A tryptophan in a loop, just past the end of a β-strand, is the most distinctive residue of the site considered here on pyridoxamine 5'-phosphate oxidase from Natrialbaceae. The strand offers backbone groups for hydrogen bonding, and nearby helices present leucine side chains. All structures and binding outcomes that follow are computational predictions, and none has been measured in an experiment.

The target sequence is: MRGQLSSADLAAFLEQTAIPIRLACRTPQDNLWMCSLWFRLVTAEAVGDESTGDKAVGDEATANGATADNWRLQCATSASADVVSFLESDPNAAFEVSTNQPPYAGVRGRGTVSIEPDPEKETLRDLLERYLGGTDSQLATTLLAPEREEVTLTLEPAVVYGWDYASRMGDVDDDDQRS

The starting design, a 69-residue minibinder, is: SKYTDEEILLAQMNFSFEMYKEDGKVIVDLKIPVVEDGKIVSHTVKLELTAEEFANLDFNKFIEEYLRQ

Predicted starting complex, target first:
């Protein structure tokens, strides 16, 4: 039963959670490196391939079809962040978003990350809404300061896995409690 | 407290580290984003841990305790 979660189930988990993504990649010296970041879920149409102009005909949904059909994960970070230079050198990354306590649920996988400038800070603004509840706080104002150059990291999943003991705990919680 | 709850949340959700072994110890070079003088800067903290200490490390708890000191 562990492999019964659909891509839509995984996307729903990612959409509703405010848990950070853990992203792992390689340094230029081929060492392992990890960071924790805020993320949002978007569709392939939303991230600049506006496939709506593609008319859905031959839009290669099958190219997205291994386990993560049409969604992407986006982070915002400073253009000068270490993770940007590492991903420019090697765009391959592993990721995980998961709870640390019962009920256990999560998504993990691997894919490739593209990096795009975000001069209007659209990605960062959305993440501030998602994680801080708005853009008006002192912290949000600091992060939005004009001198901070923002980039968007877009992870295109190649392989994803999920687990969701939360739905089982919600239905038959007394029987499946594991911590 | 020197840092607001939001600033602690930023640090807990946006930190990074590099990890390697040296002389039987696990070295964690942790970078914690903090707000100082209206700007985001990184505090670098090097941890030298046994394997047991690393296995038990809770980054969120460590970062909160570090920033609330």
């Amino acid at each position: 039963m562990r492999g019964q979660l659909s891509s839509a189930d995984l996307a729903a988990f990612l959409e509703q959670t405010a848990i950070p993504i853990r992203l792992a990649c390689r340094t230029p010296q081929d060492n392992l490196w990890m960071c924790s970041l805020w993320f949002r879920l978007v569709t392939a149409e939303a991230v600049g391939d506006e496939s709506t102009g593609d008319k859905a005909v031959g839009d290669e949904a099958t190219a997205n079809g291994a386990t993560a059909d049409n969604w992407r994960l986006q982070c915002a970070t400073s253009a000068s962040a270490d993770v940007v230079s590492f991903l420019e050198s090697d765009p391959n990354a592993a990721f995980e978003v998961s709870t640390n306590q019962p009920p256990y649920a999560g998504v993990r996988g691997r894919g490739t990350v593209s990096i795009e400038p975000d001069p209007e800070k659209e990605t960062l603004r959305d993440l501030l809404e998602r994680y801080l509840g708005g853009t008006d706080s002192q912290l949000a104002t600091t992060l939005l300061a004009p001198e901070r150059e923002e980039v968007t990291l877009t992870l295109e999943p190649a392989v994803v896995y999920g687990w969701d003991y939360a739905s089982r705990m919600g239905d038959v919680d007394d029987d499946d409690q594991r911590s | 407290s020197k840092y607001t709850d939001e600033e602690i949340l930023l640090a807990q959700m946006n930190f990074s580290f590099e990890m390697y072994k040296e002389d039987g110890k696990v070295i964690v070079d942790l970078k914690i984003p903090v707000v100082e003088d209206g700007k985001i800067v990184s505090h670098t903290v090097k941890l030298e841990l046994t394997a047991e200490e690393f296995a038990n490390l809770d980054f969120n708890k460590f970062i909160e305790e570090y920033l609330r000191q």

The binder's first helix lies against the target's Trp38 and Leu139, its first strand pairs with the target strand around Met34, and its third strand reaches the target's Thr142 and Leu143. Every mutation is made in the binder, and each variant is built on and compared with the incumbent, the best design up to that point.

## Variant 1: Glu6Tyr + Leu10Lys

Both mutations fall in the first helix. Glu6 rests against the target's Leu132 and Leu139 and hydrogen-bonds to Ser137, while Leu10 touches Trp38 and Leu139. The variant is predicted to bind far worse, and no reliable complex emerges. A lost hydrogen bond and a charge placed among hydrophobic residues are both plausible causes, but their effects cannot be separated.

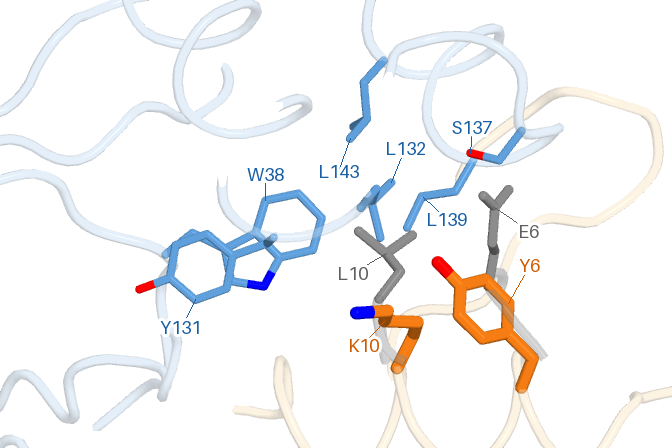
Glu6Tyr + Leu10Lys near target Trp38, Leu132, Ser137 and Leu139, with old side chains in gray, new ones in orange and target residues in blue. Only one of the repeated predictions is pictured each time, with dashes for its possible hydrogen bonds; some don't hold up in repeat predictions, and the text doesn't count them.

## Variant 2: Ile40Leu

Ile40, in the third strand, contacts the target's Thr142, Leu143 and Arg148. With leucine there, predicted affinity is essentially unchanged, and the starting design remains the incumbent. Leu40 keeps only the Leu143 contact, while the binder's Val35 takes up Thr142, which may compensate.

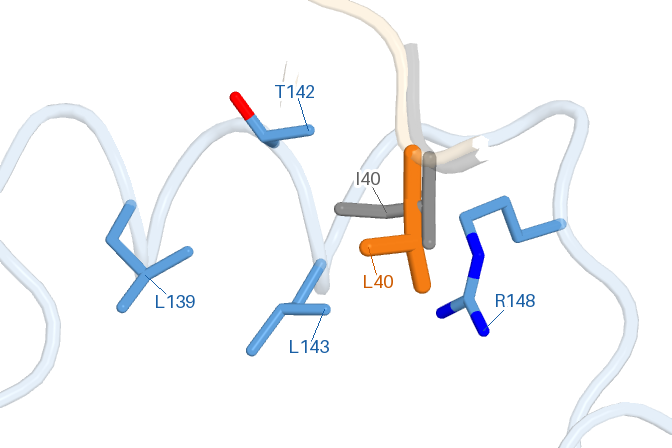
Ile40Leu beside target Thr142, Leu143 and Arg148.

## Variant 3: Phe17His

In the first strand, Phe17 forms a backbone hydrogen bond with the target's Met34 and also lies against that residue. Histidine is predicted to weaken binding, and the binder can no longer be placed with confidence. The polar imidazole may be a poor neighbor for the nonpolar methionine side chain.

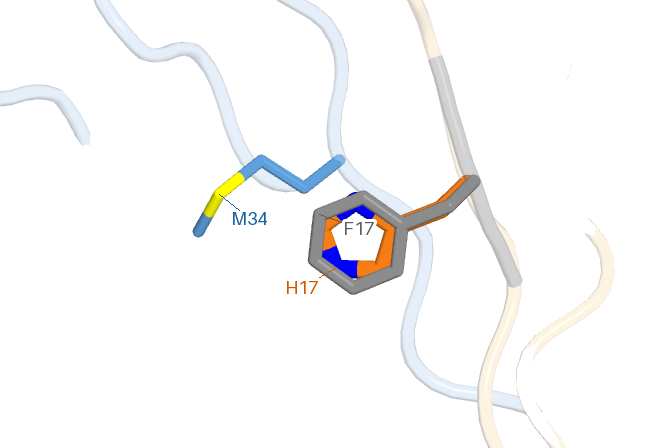
Phe17His next to target Met34.

## Variant 4: Ile40Tyr

Tyrosine replaces the isoleucine that meets the target's Thr142, Leu143 and Arg148. The mutation is computed to be unfavorable and leaves no dependable structure to inspect. Since leucine is tolerated, this patch probably suits a compact aliphatic group better than a long, hydroxyl-bearing ring.

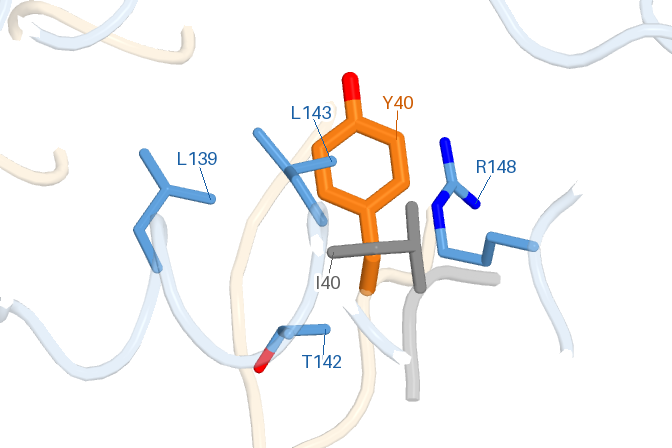
Ile40Tyr with target Leu139, Thr142, Leu143 and Arg148.

## Variant 5: Phe17Ala

This mutation removes the ring that Phe17 sets against the target's Met34. The variant is predicted to bind about as well as the incumbent and is not carried forward. Ala17 retains the backbone hydrogen bond. The binder's Phe15 now reaches target Arg22 and Met34, and its Glu18 reaches Thr27, while Glu6 loses target Leu132 and Leu10 loses Trp38. The ring thus appears dispensable, perhaps because Phe15 covers Met34 in its place.

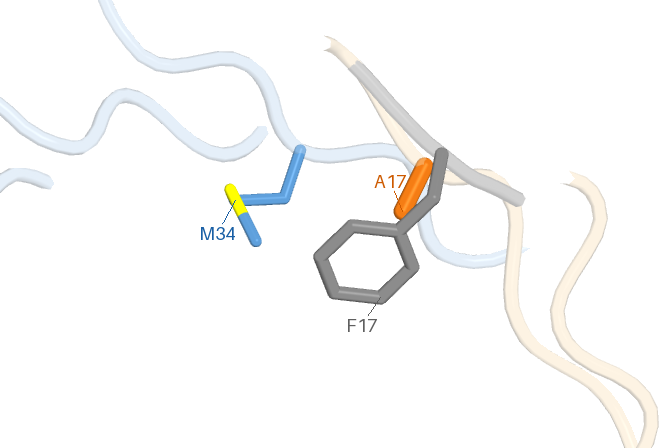
Phe17Ala next to target Met34.

## Variant 6: Phe15Ser

Phe15, in the loop before the first strand, leans on the target's Ser36 and shares a backbone hydrogen bond with it. The serine variant is a poorer predicted binder, with an uncertain position on the target. Serine could make the same backbone bond, so the large side chain probably contributes through packing or by steadying the loop.

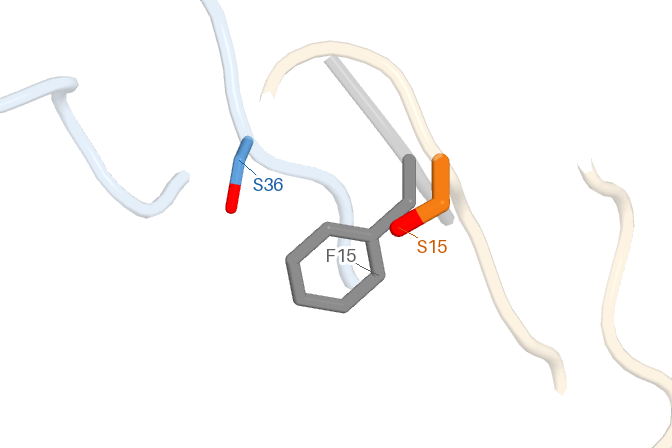
Phe15Ser beside target Ser36.

## Variant 7: Met13Phe

At the end of the first helix, Met13 sits among the target's Pro20, Trp38 and Tyr131, and its backbone hydrogen-bonds to Ser36 and Leu37. Phenylalanine leaves predicted binding about the same, so the incumbent stands. The ring preserves all these interactions. Elsewhere, the binder's Glu18 settles against target Thr27 and Asn31, and its Met19 pairs with the backbone of target Leu32. Extra hydrophobic bulk seems to fit here without offering an advantage.

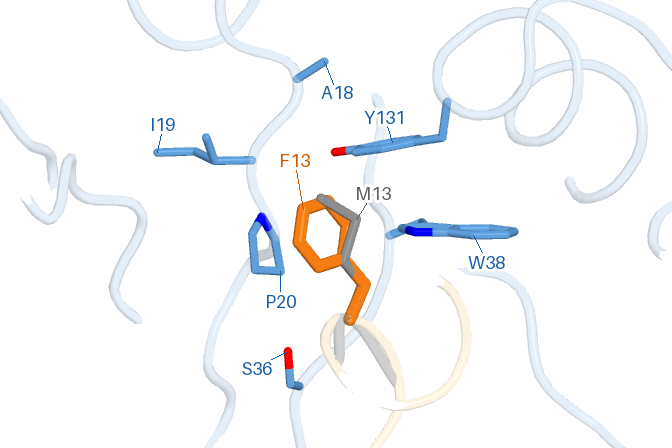
Met13Phe among target Pro20, Ser36, Trp38 and Tyr131.

## Variant 8: Glu6Ile

Isoleucine replaces the glutamate that touches the target's Leu132 and Leu139 and hydrogen-bonds to Ser137. Predicted affinity decreases, and no trustworthy binding mode is found. Isoleucine might suit the leucines, but its side chain cannot bond to the serine, and its β-branching is less favorable in a helix. Either could account for the loss.

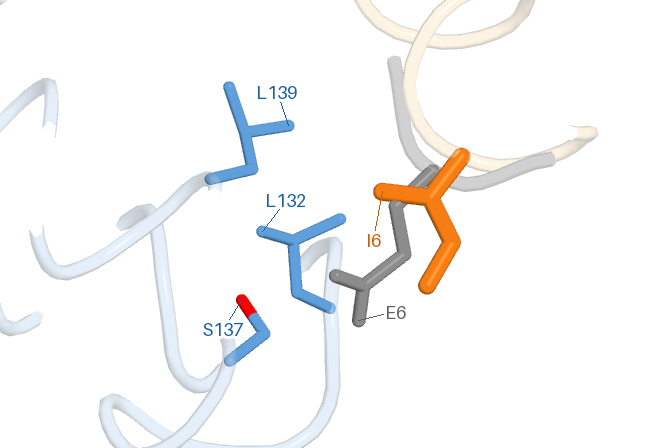
Glu6Ile near target Leu132, Ser137 and Leu139.

## Variant 9: Met13Gln

Glutamine puts an amide where Met13 contacts the target's Pro20, Trp38 and Tyr131. The variant is predicted to bind far better and becomes the incumbent. Gln13 gives up Tyr131 but keeps the other packing and the backbone bonds, and it adds a hydrogen bond to Trp38. The binder's Met19 also pairs with target Leu32. Because that pairing appears with Met13Phe too, without benefit, the bond to Trp38 is the likelier explanation: glutamine has about the reach of methionine and can accept a hydrogen bond from the indole NH.

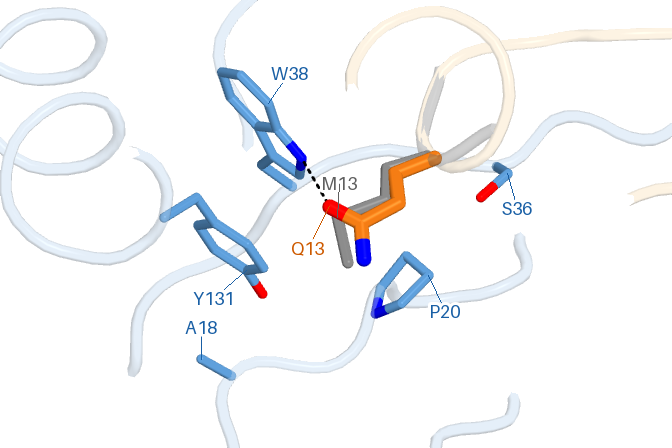
Met13Gln among target Pro20, Ser36, Trp38 and Tyr131.

## Variant 10: Met19Ile

Met19, in the first strand, meets the target through its backbone bond with Leu32. With isoleucine, the design is predicted to bind worse than the Gln13 incumbent. Ile19 keeps the bond and adds packing against Leu32, and the binder's Glu18 gains target Thr27. These contacts do not explain the decline.

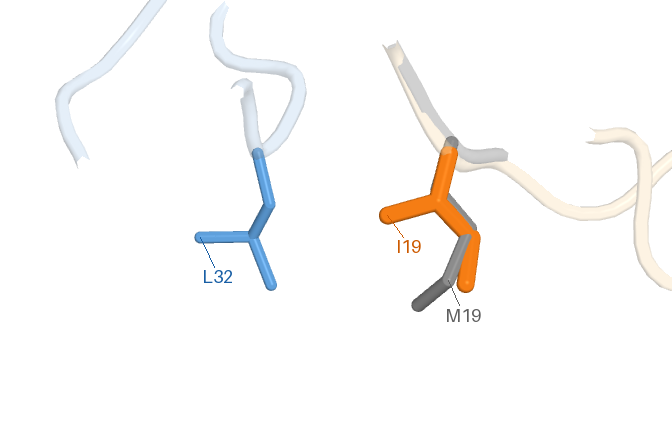
Met19Ile beside target Leu32.

## Variant 11: Glu6Arg + Glu7Gly

In the incumbent, Glu6 contacts the target's Leu132 and hydrogen-bonds to Ser137, whereas Glu7 only grazes Leu139. The pair is computed to be strongly unfavorable. Arg6 still bonds to Ser137 and trades packing on Leu132 for a hydrogen bond to its backbone. Gly7 makes no lasting contact, and the binder's Phe15 gains target Arg22. Glycine may destabilize the helix, or the shift toward positive charge may be costly, but neither mutation is tested alone.

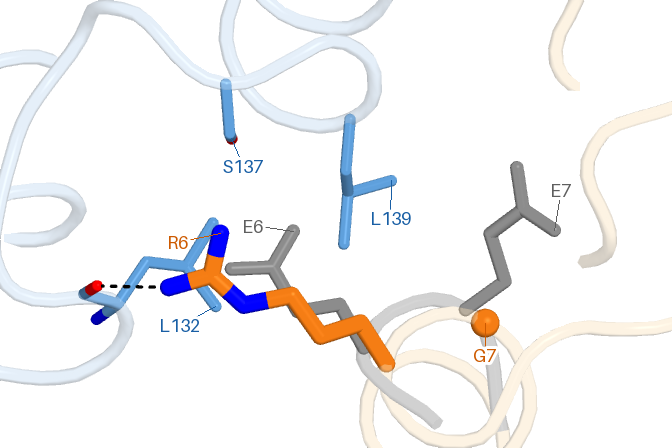
Glu6Arg + Glu7Gly near target Leu132, Ser137 and Leu139.

## Variant 12: Phe15Ser + Ile40Leu

Two earlier mutations are combined, replacing Phe15 at the target's Ser36 and Ile40 at its Thr142 and Leu143. Predicted affinity decreases sharply, and the complex cannot be modelled reliably. The single mutations point to Phe15Ser as the main cause, although both were assessed before Gln13 was present.

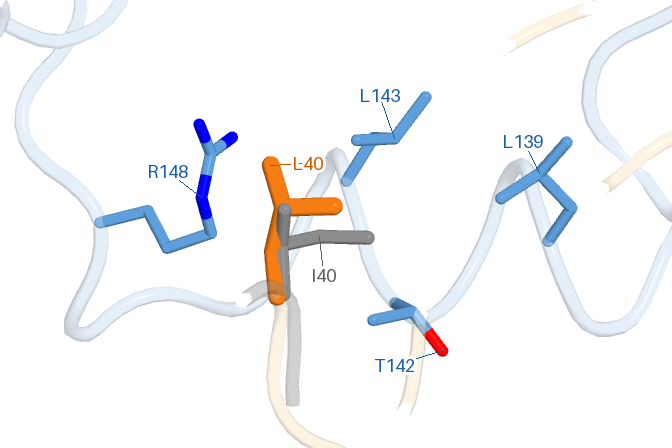
The Ile40Leu mutation beside target Thr142, Leu143 and Arg148.

## Variant 13: Leu10Tyr

Leu10 projects from the first helix onto the target's Trp38 and Leu139. Tyrosine is predicted to strengthen binding, and it joins Gln13 in the incumbent. Tyr10 holds both contacts and extends to Leu143. The longer aromatic side chain probably covers more of the hydrophobic surface between the tryptophan and the target helix.

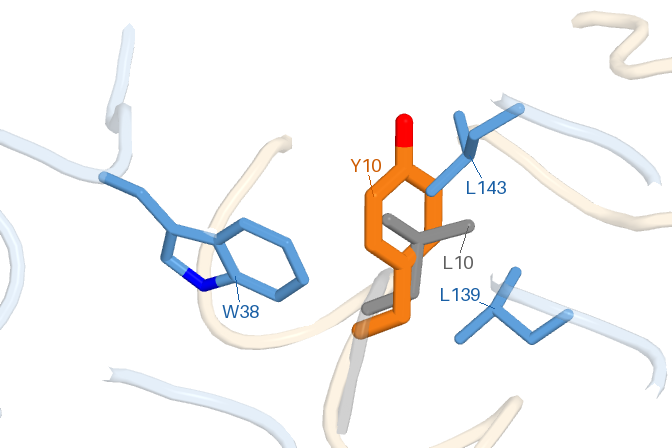
Leu10Tyr with target Trp38, Leu139 and Leu143.

## Variant 14: Asn14Trp

Asn14, in the loop just after the first helix, only brushes the target's Ser36, Leu37 and Trp38. The tryptophan variant is a much poorer predicted binder. Trp14 does lie against target Leu37, Trp38 and Thr77, so the contacts alone give no reason for the loss. One possibility is that the turn from helix to strand needs a backbone shape that asparagine adopts more readily.

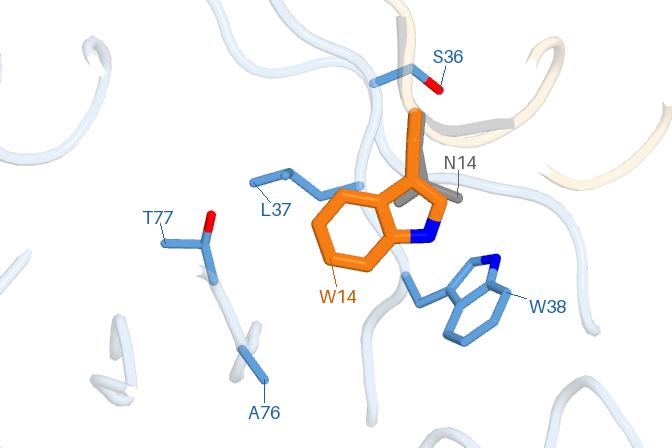
Asn14Trp near target Ser36, Leu37, Trp38 and Thr77.

## Variant 15: Phe17Ala + Met19Ile

Both mutations lie in the first strand, where Phe17 packs and pairs with the target's Met34, and Met19 now has only marginal contact with Leu32. The combination is computed to be favorable and becomes the incumbent. Ala17 keeps its backbone bond, while Ile19 both pairs with Leu32 and rests against it. The binder's Phe15, Tyr20 and Lys31 gain contacts with target Met34, Asn31 and Trp33, respectively.

In earlier predictions, Phe17Ala alone is neutral and Met19Ile alone is unfavorable. Residues two apart share a face of a strand, so removing the ring may make room for the branched isoleucine. However, Tyr10 is absent from both single variants, and the changed background may also matter.

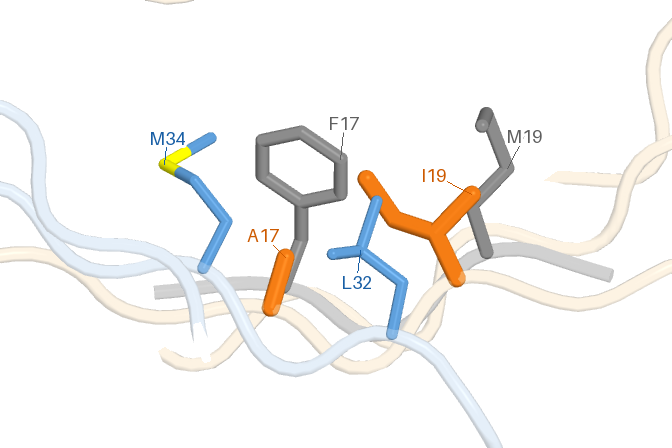
Phe17Ala + Met19Ile alongside target Leu32 and Met34.

## Variant 16: Gln13Leu + Asn60Trp

Gln13 lies against the target's Pro20 and Trp38 and hydrogen-bonds to the latter, while Asn60, in the third helix, scarcely reaches target Arg22 and Asn100. The mutations are predicted to weaken binding greatly, and no convincing bound arrangement results. Leucine cannot make the side-chain bond to Trp38, which is a likely cause, but a bulky tryptophan at the edge of the interface could also contribute.

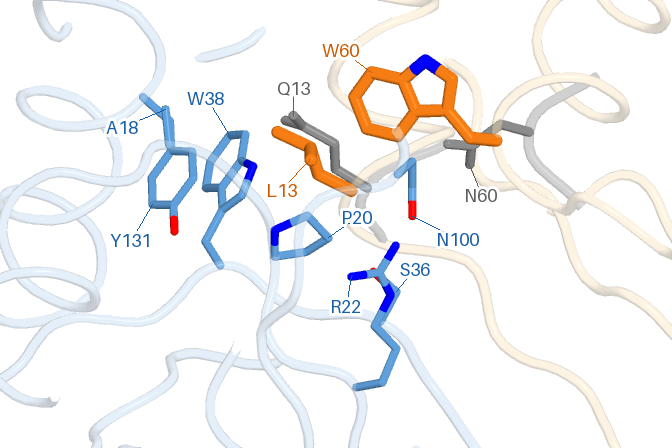
Gln13Leu + Asn60Trp with target Pro20, Arg22, Trp38 and Asn100.

## The resulting design and the preferences of the site

The best design overall is variant 15, which carries Leu10Tyr + Met13Gln + Phe17Ala + Met19Ile. It is predicted to bind far better than the starting design, and its interface is modelled with confidence.

Its sequence is: SKYTDEEILYAQQNFSAEIYKEDGKVIVDLKIPVVEDGKIVSHTVKLELTAEEFANLDFNKFIEEYLRQ

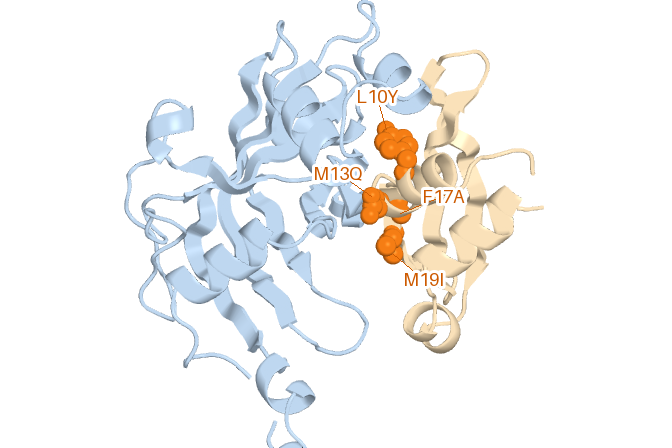
The whole final complex, with the target in pale blue, the binder in pale orange and the side chains that differ from the start as orange spheres.

The predictions favor a binder that treats the target's Trp38 as both a hydrogen-bonding partner and a packing surface. Glutamine at binder position 13 supplies a bond that methionine and phenylalanine do not, and tyrosine at position 10 spans from the tryptophan to target Leu139 and Leu143. Around this center, they favor glutamate at position 6, bonded to target Ser137, and an aliphatic isoleucine or leucine at position 40.

Along the target strand, binder positions 15, 17 and 19 pair with the backbones of Ser36, Met34 and Leu32. The preferred side chains are phenylalanine at 15 and a small alanine at 17 together with isoleucine at 19.

The predictions disfavor isoleucine at 6, tryptophan in place of Asn14, serine at 15, histidine at 17, tyrosine at 40, and isoleucine at 19 with Phe17 retained. Tyrosine or arginine at 6, glycine at 7, lysine at 10, leucine at 13 and tryptophan at 60 are also suspect, although each appears only in a double mutation. Added contact does not reliably raise predicted affinity at this site, so a side chain is best judged by its chemistry and together with its neighbors.